Scientist: The target is toluene monooxygenase from a Rhodocyclaceae bacterium, possibly just one domain: MSAFPFISNFQGDFLLQLVVSDVNANMDEVAESAAYHSVGRRVAPQPGKIVRVRKAGEADFFPRQLKVADSGLKPMDCLEFIFANPE

The starting binder is a nanobody: EVQLVESGGGLVQTGGSLRLSCTASGSISSLFAIGWYRQVPGTQYELVAGIIFWDPKQYEDSVKGRFTISRDNAKNTLYLQMNSLKPEDTGMYYCAGGSLDSNEMSWGQGTQVTVSS

Co-folded model of the target and the binder:
């Protein structure tokens, strides 16, 4: 069992959504799962941008390759997803 | 879409107790996840306690041992028993839940909890 449910607060979306990912997913993969439910629906695509992830209410983004299992996140946490330049 | 209505908030002194209730318009047992969130002032929702797949229940670290989440499917109600309350527990408490079918979260309008010194 590896399911990781979270609340997606996606930049530009007016809905908060329940999204399910995997505890073995890294933050880029979590962002991809969240974007699937927001981008091209209520949120316009932003070509050339990536999506970064942070716990709602915290300033720092998780490293892109950090796995959920290593992040200290709990199931049902609220996460922010923000468009950013790839660097 | 499930509508959620919270009750049981109020003013209480440090060390006191409150029990929050959340009544659903649809079946609470149809939700993949349901829980209590509180709003950090000026920012985002913080999970307080939640239920997915019945076990394990999830608790924010600062409330473990003091708060207990439970649900009564016959009454279509989610509860949060809040003991040993501290001023830092002050906030607006929201019941929220979601299913896998629509991905939308349903949120209540909130109930205020104020813990005085």
């Amino acid at each position: 069992m590896s399911a990781f449910p979270f609340i997606s607060n996606f930049q530009g979306d007016f809905l908060l959504q329940l999204v399910v990912s995997d505890v073995n997913a890294n933050m880029d993969e979590v962002a991809e799962s969240a974007a699937y439910h927001s981008v091209g629906r209520r949120v316009a695509p932003q070509p050339g941008k990536i999506v970064r992830v942070r716990k709602a209410g915290e300033a720092d983004f998780f490293p892109r390759q950090l796995k959920v299992a290593d992040s200290g996140l709990k199931p049902m946490d609220c996460l922010e997803f923000i468009f950013a330049n790839p660097e | 879409e499930v509508q959620l209505v919270e009750s049981g908030g109020g003013l209480v002194q440090t060390g006191g107790s409150l029990r929050l209730s959340c009544t659903a318009s649809g079946s609470i047992s149809s939700l993949f996840a349901i829980g209590w969130y509180r709003q950090v002032p000026g920012t985002q929702y913080e999970l307080v306690a939640g239920i997915i797949f019945w076990d394990p229940k999830q608790y924010e670290d600062s409330v473990k041992g003091r708060f207990t989440i439970s649900r009564d499917n016959a009454k279509n109600t989610l509860y949060l028993q809040m003991n040993s309350l501290k001023p830092e527990d002050t906030g607006m408490y929201y019941c929220a839940g979601g299913s896998l079918d629509s991905n939308e979260m349903s949120w209540g309008q909130g109930t205020q909890v104020t813990v005085s010194s």

Where do they meet?

Colleague: Every structure and binding verdict here is computed, not measured. Numbering runs sequentially along each chain, with no antibody scheme. The target's Met76 lies against the nanobody's Ala33, Leu47 and Ile52, while CDR3 follows the target's Leu16 to Leu18. Framework residues also reach the target's Ile7, Asn9 and Lys74.

Scientist: Would Ile52 to Trp, in CDR2, be a step backward for this binder?

Colleague: Yes, predicted binding worsens. Ile52 rests on the target's Pro75 and Met76, whereas the Trp design has no reliable placement. The larger ring may be hard to accommodate in this setting.

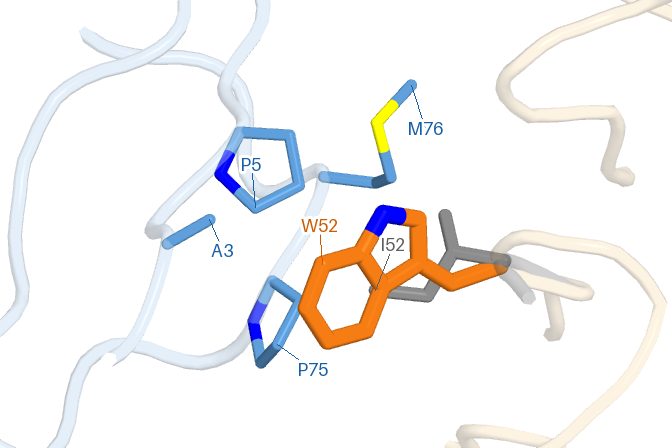
Ile52 to Trp near target Pro75 and Met76, with the old side chain gray, the new one orange and target residues blue. These views use one predicted model apiece and draw its polar contacts as dashes; the text follows the consensus of the predictions, so the two can differ.

Scientist: Does Phe53 to Leu make it bind less or more avidly?

Colleague: About equally avidly, by prediction. Neither side chain makes lasting contact from this CDR2 position, so the starting design remains the current lead.

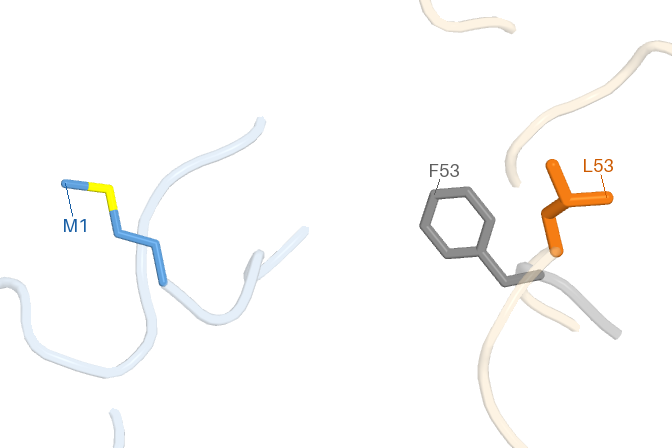
Phe53 to Leu, with target Met1.

Scientist: Is the Gly50 to Met design worse at binding?

Colleague: Yes, it is predicted to be worse. Gly50, in CDR2, just grazes the target's Met76, and with Met the complex becomes uncertain. There may be little room for a side chain.

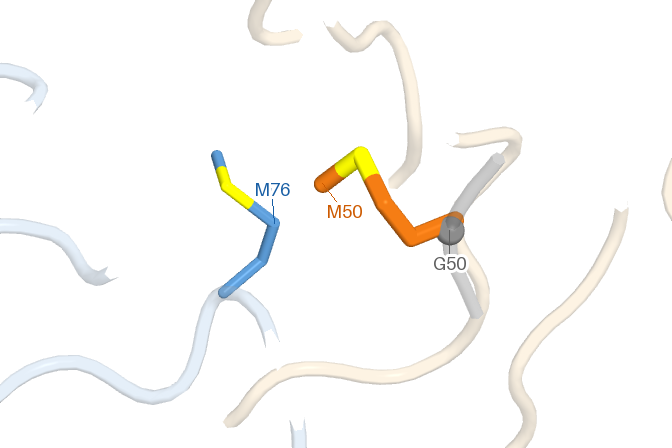
Gly50 to Met, with target Met76.

Scientist: Is Asn103 to Ser, in CDR3, predicted to bind more strongly?

Colleague: No, it appears to bind more weakly. Asn103 hydrogen-bonds to the backbone of target Leu18 through both its main chain and its side chain. The Ser design finds no dependable arrangement, perhaps because Ser cannot replace the amide's bond.

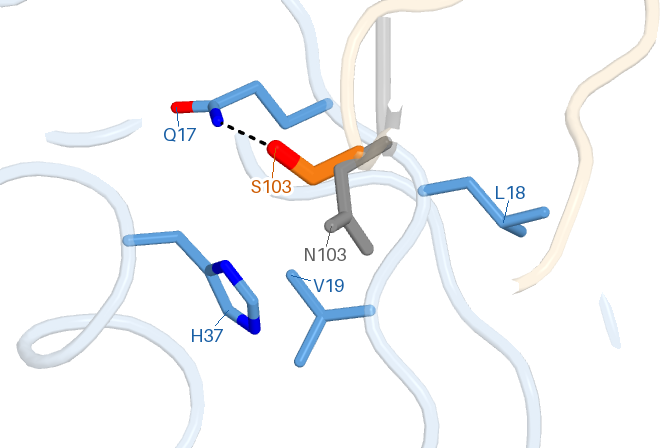
Asn103 to Ser, with target Gln17, Leu18 and His37.

Scientist: Would Ile34 to Thr be a step backward?

Colleague: No, the prediction is more like standing still. Both residues only brush the target's Met76 from CDR1, so the added polarity seems to matter little. The lead is unchanged.

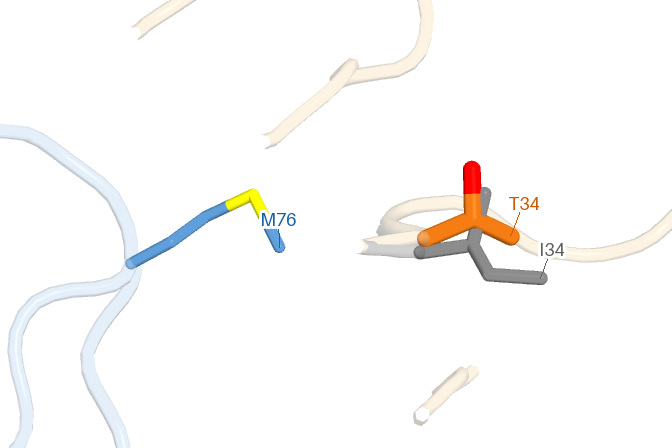
Ile34 to Thr, with target Met76.

Scientist: With Phe32 to Leu, Ile34 to Val and Asn103 to Asp together, does it bind less or more avidly?

Colleague: Far less avidly, the prediction says, with no trustworthy binding mode. The substitutions remove the ring resting on target Pro5, trim a marginal neighbor of target Met76, and take away the side-chain donor to target Leu18. Their effects cannot be separated.

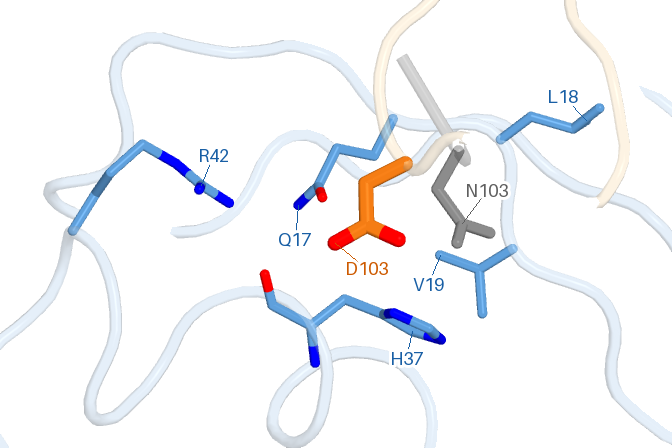
Asn103 to Asp, laid onto the earlier design's pose, with target Gln17, Leu18 and His37.

Scientist: Is the Ala33 to Val design worse at binding?

Colleague: No, it is predicted to be better, and becomes the current lead. In CDR1, Ala reaches only the target's Met76, while Val also meets Pro5 and Leu18. Its extra methyl groups plausibly fill a small hydrophobic gap.

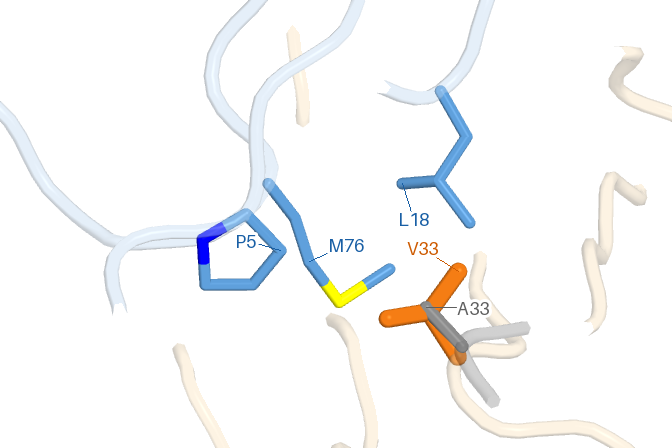
Ala33 to Val, with target Pro5, Leu18 and Met76.

Scientist: Is a design combining Ile51 to Phe, Ile52 to Trp and Lys57 to Ile predicted to bind more strongly?

Colleague: Yes, it appears to, and all three CDR2 substitutions carry forward. Trp52 keeps the contacts Ile now makes with target Pro5, Pro75 and Met76, and adds Ala3. Position 51 still only skims target Met76, and 57 has no stable partner. Trp hurt earlier, so its surroundings seem to matter, though this design cannot assign credit.

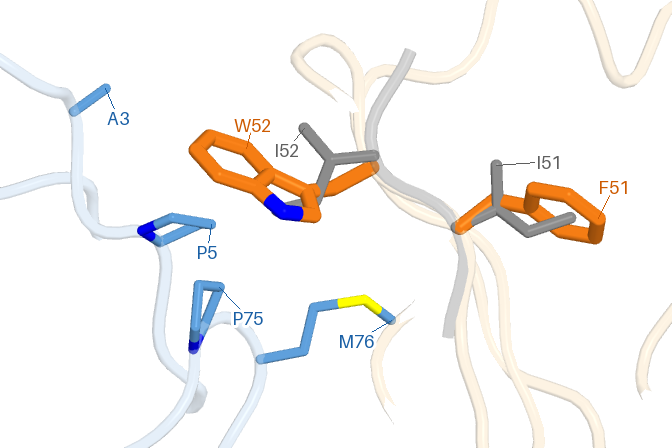
Ile52 to Trp and Ile51 to Phe, with target Ala3, Pro5, Pro75 and Met76.

Scientist: Would Gly35 to Asn be a step backward?

Colleague: Yes, predicted binding worsens sharply, and no convincing complex emerges. Gly35, in CDR1, lightly touches the target's Met76. An amide there may crowd that nonpolar side chain.

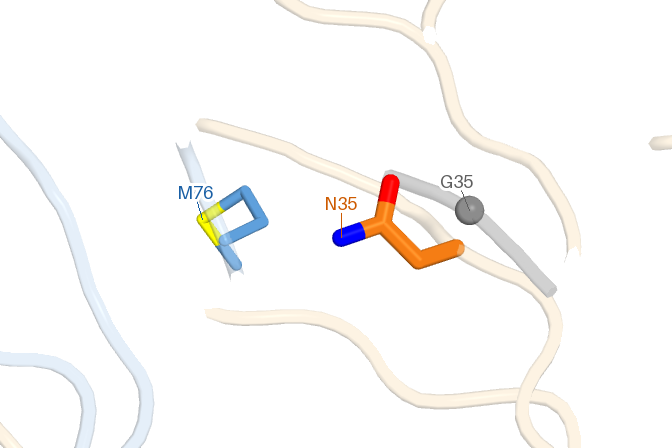
Gly35 to Asn, with target Met76.

Scientist: Do Trp54 to Leu, Gln58 to Phe and Asn103 to Asp give less or more avid binding?

Colleague: Much less avid, as modelled. In the current lead, Trp54 grazes target Ala3, Gln58 lies on target Pro75, and Asn103 hydrogen-bonds to target Leu18 and His37. This design cannot be placed reliably, and no single substitution can be blamed.

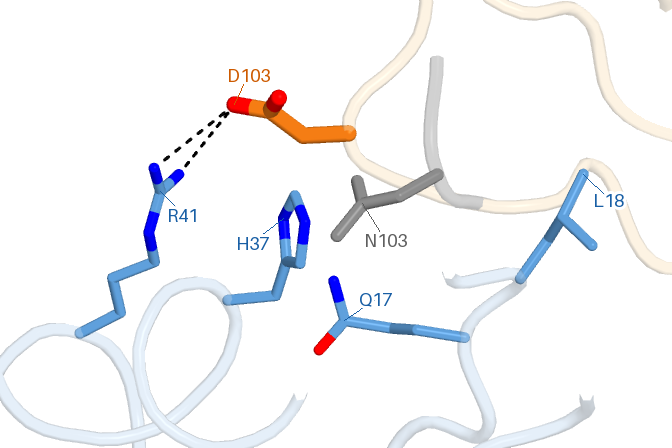
Asn103 to Asp, with target Gln17, Leu18 and His37.

Scientist: Is the Val33 to His design worse than the current lead?

Colleague: Yes, it is predicted to be far worse, and its position on the target is unresolved. Val sits among the target's Pro5, Leu18 and Met76, where a larger, polar ring probably fits poorly.

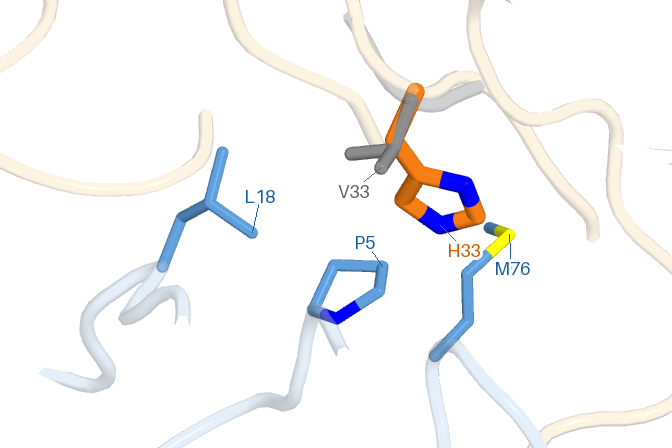
Val33 to His, laid onto the earlier design's pose, with target Pro5, Leu18 and Met76.

Scientist: Is Phe32 to Arg, in CDR1, predicted to bind more strongly?

Colleague: No, it appears weaker. Phe lies against the target's Pro5, but Arg finds no lasting partner, and the nanobody's Val33 loses Pro5 too. A flexible, charged chain seems a poor replacement for a ring stacked on proline.

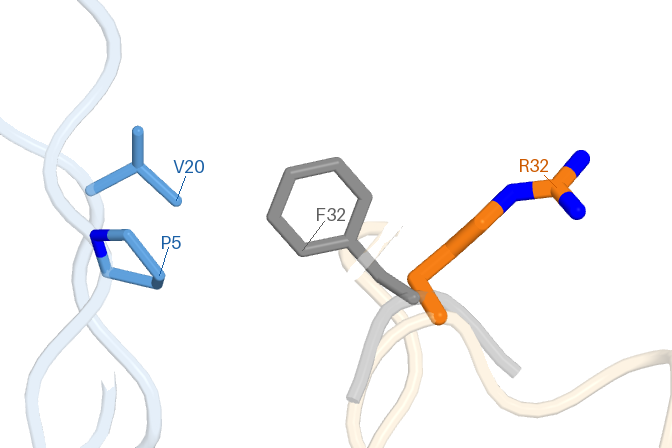
Phe32 to Arg, with target Pro5 and Val20.

Scientist: Would Asn103 to Phe be a step backward?

Colleague: Yes, computed binding worsens. Phe keeps the main-chain bond to target Leu18 and still leans on target His37, but cannot hydrogen-bond to it. The nanobody's Met105 gains contact with target Leu16, apparently not enough to compensate.

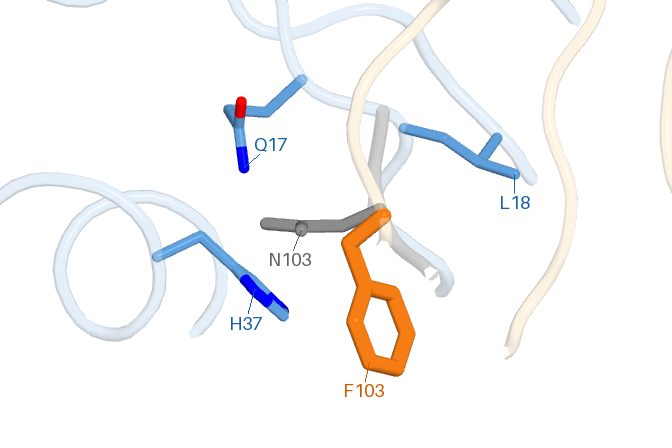
Asn103 to Phe, with target Gln17, Leu18 and His37.

Scientist: With Trp52 to Ile, a reversion, does it bind less or more avidly?

Colleague: Less avidly, by prediction. Ile retains the target's Pro75 and Met76 but loses Ala3 and Pro5. This isolates Trp's contribution in the current lead, where its broad ring probably helps by spanning both patches.

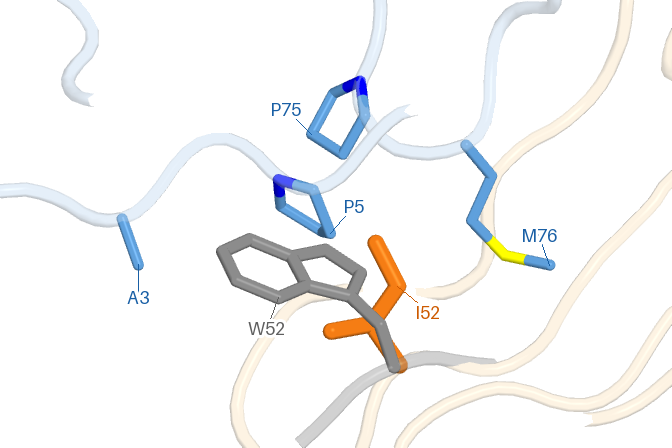
Trp52 to Ile, with target Ala3, Pro5, Pro75 and Met76.

Scientist: Is the Asn103 to Lys design worse at binding?

Colleague: Yes, it is modelled as worse. Like Phe, Lys keeps the main-chain bond to target Leu18 and touches His37 without hydrogen-bonding to it. The nanobody's Met105 picks up target Leu16 and Gln17, but its Gln44 loses a bond to target Glu80. Asn's compact amide seems best matched here.

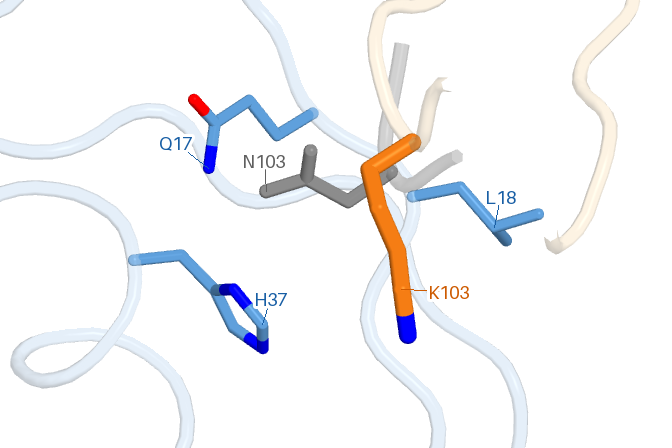
Asn103 to Lys, with target Gln17, Leu18 and His37.

Scientist: Is Pro56 to Lys, in CDR2, predicted to bind more strongly?

Colleague: Yes, it appears stronger and becomes the current lead. Neither residue stays in contact with the target. Elsewhere, the nanobody's Gln58 gains target Lys74 and its Met105 gains target Gln17, while its Gln44 loses the bond to target Glu80. Removing proline might let the loop settle differently, but the contacts give no clear explanation.

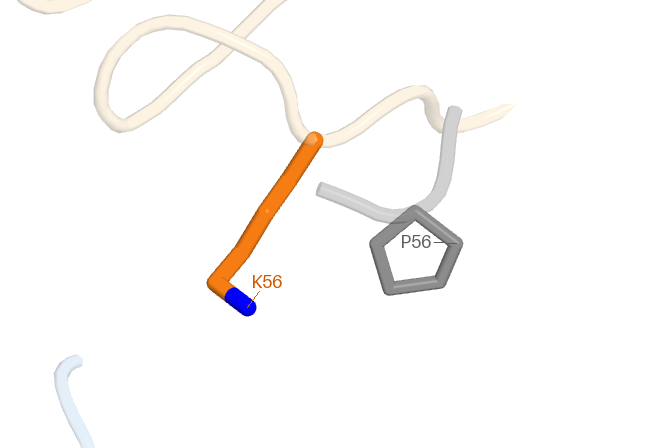
Pro56 to Lys, with no target residue close enough to draw.

Scientist: Would Gly50 to Asn, Gln58 to Arg and Asn103 to Asp together be a step backward?

Colleague: Yes, a large one, in a prediction that settles on no clear complex. Asn could crowd target Met76, Arg puts positive charge near target Lys74, and Asp cannot donate Asn103's side-chain bond to the backbone of target Leu18. Any of these might contribute.

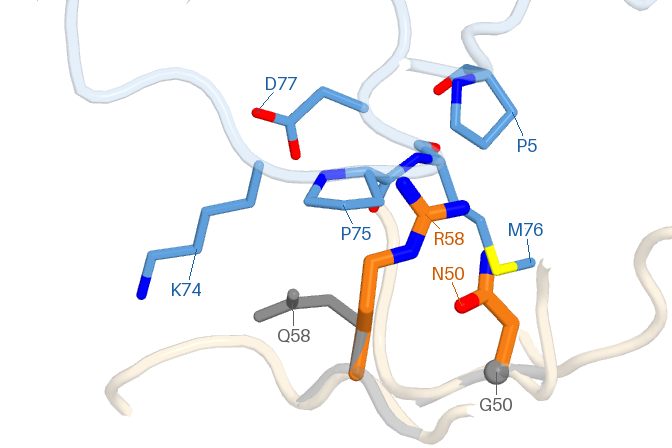
Gln58 to Arg and Gly50 to Asn, laid onto the earlier design's pose, with target Lys74, Pro75 and Met76.

Scientist: Do Val33 to Ile, Gln58 to Tyr and Leu100 to Trp give less or more avid binding?

Colleague: Far less avid, as computed, with no credible placement. All three add bulk: at 33 against target Leu18 and Met76, at 58 against target Lys74 and Pro75, and at 100, in CDR3, where Leu just brushes target Leu18 and Val20. Crowding is plausible, but its source is unclear.

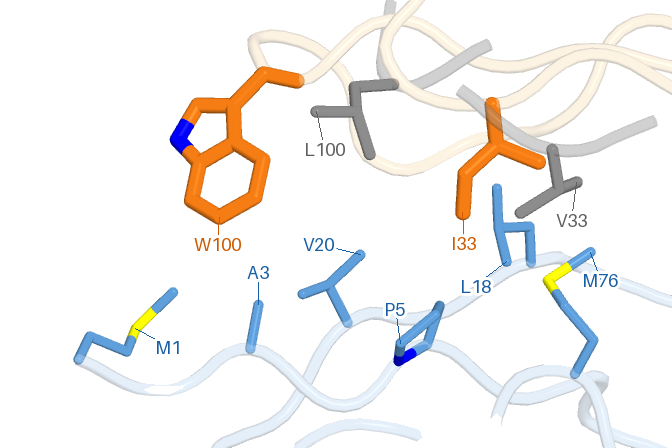
Val33 to Ile and Leu100 to Trp, with target Leu18, Val20 and Met76.

Scientist: Is the Gly50 to Leu design worse than the current lead?

Colleague: Yes, it is predicted to be far worse. Leu does press on target Met76, which Gly only grazes. But the nanobody's Phe32 loses target Val20, its Val33 loses Leu18, and its Tyr37 stops resting on Met76. As Met also suggested, a side chain here may wedge the partners apart.

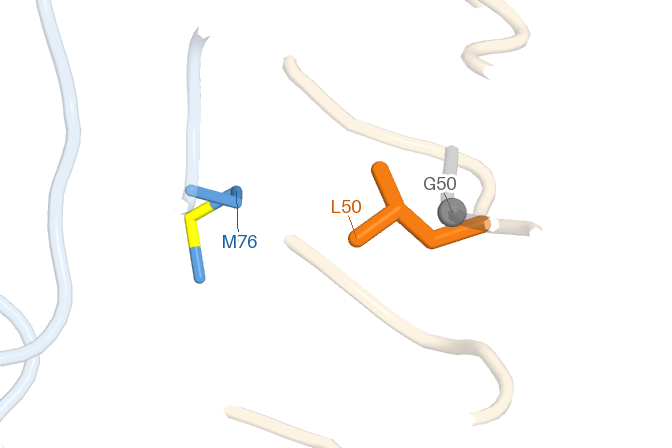
Gly50 to Leu, with target Met76.

Scientist: Which design is best overall?

Colleague: The one carrying Ala33 to Val, Ile51 to Phe, Ile52 to Trp, Pro56 to Lys and Lys57 to Ile. Its interface is confidently modelled, and it is predicted to bind far better than the start.

Its sequence is: EVQLVESGGGLVQTGGSLRLSCTASGSISSLFVIGWYRQVPGTQYELVAGFWFWDKIQYEDSVKGRFTISRDNAKNTLYLQMNSLKPEDTGMYYCAGGSLDSNEMSWGQGTQVTVSS

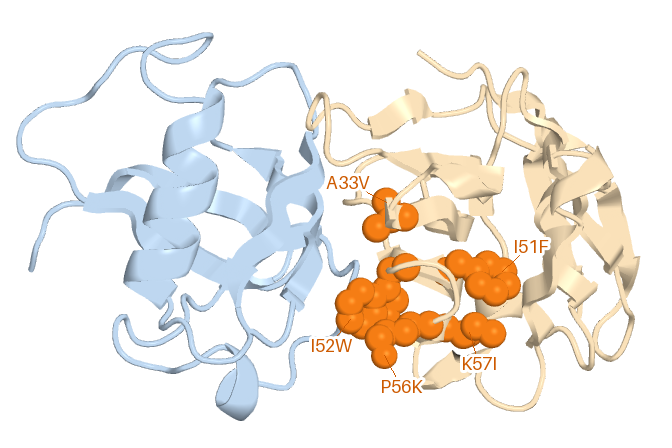
The whole final complex, with the target pale blue, the binder pale orange and side chains that differ from the start as orange spheres.

Scientist: So what does this target want from a binder?

Colleague: The predictions favor close-fitting hydrophobic cover over the target's Pro5, Leu18, Pro75 and Met76. On the nanobody, that means an aromatic Phe32, a compact Val33 and, with this design's neighboring residues, a broad Trp52. They also favor Asn103, whose main chain and amide both bond to the backbone of target Leu18.

Other nanobody contacts persist, though no substitution tests them. Tyr37 and Leu47 flank target Met76, and Tyr45, Met105 and Trp107 cover the patch around target Ile7 and Leu16. Gln44 hydrogen-bonds to target Asn9, and Asp61 forms a salt bridge with target Lys74.

The predictions argue against enlarging the nanobody's Gly35 or Gly50, placing Arg at 32 or His at 33, and replacing Asn103. Gln58 is prudent to keep, though it changes only in combinations. Around the target's Met76, they favor filling gaps while leaving room for the methionine itself.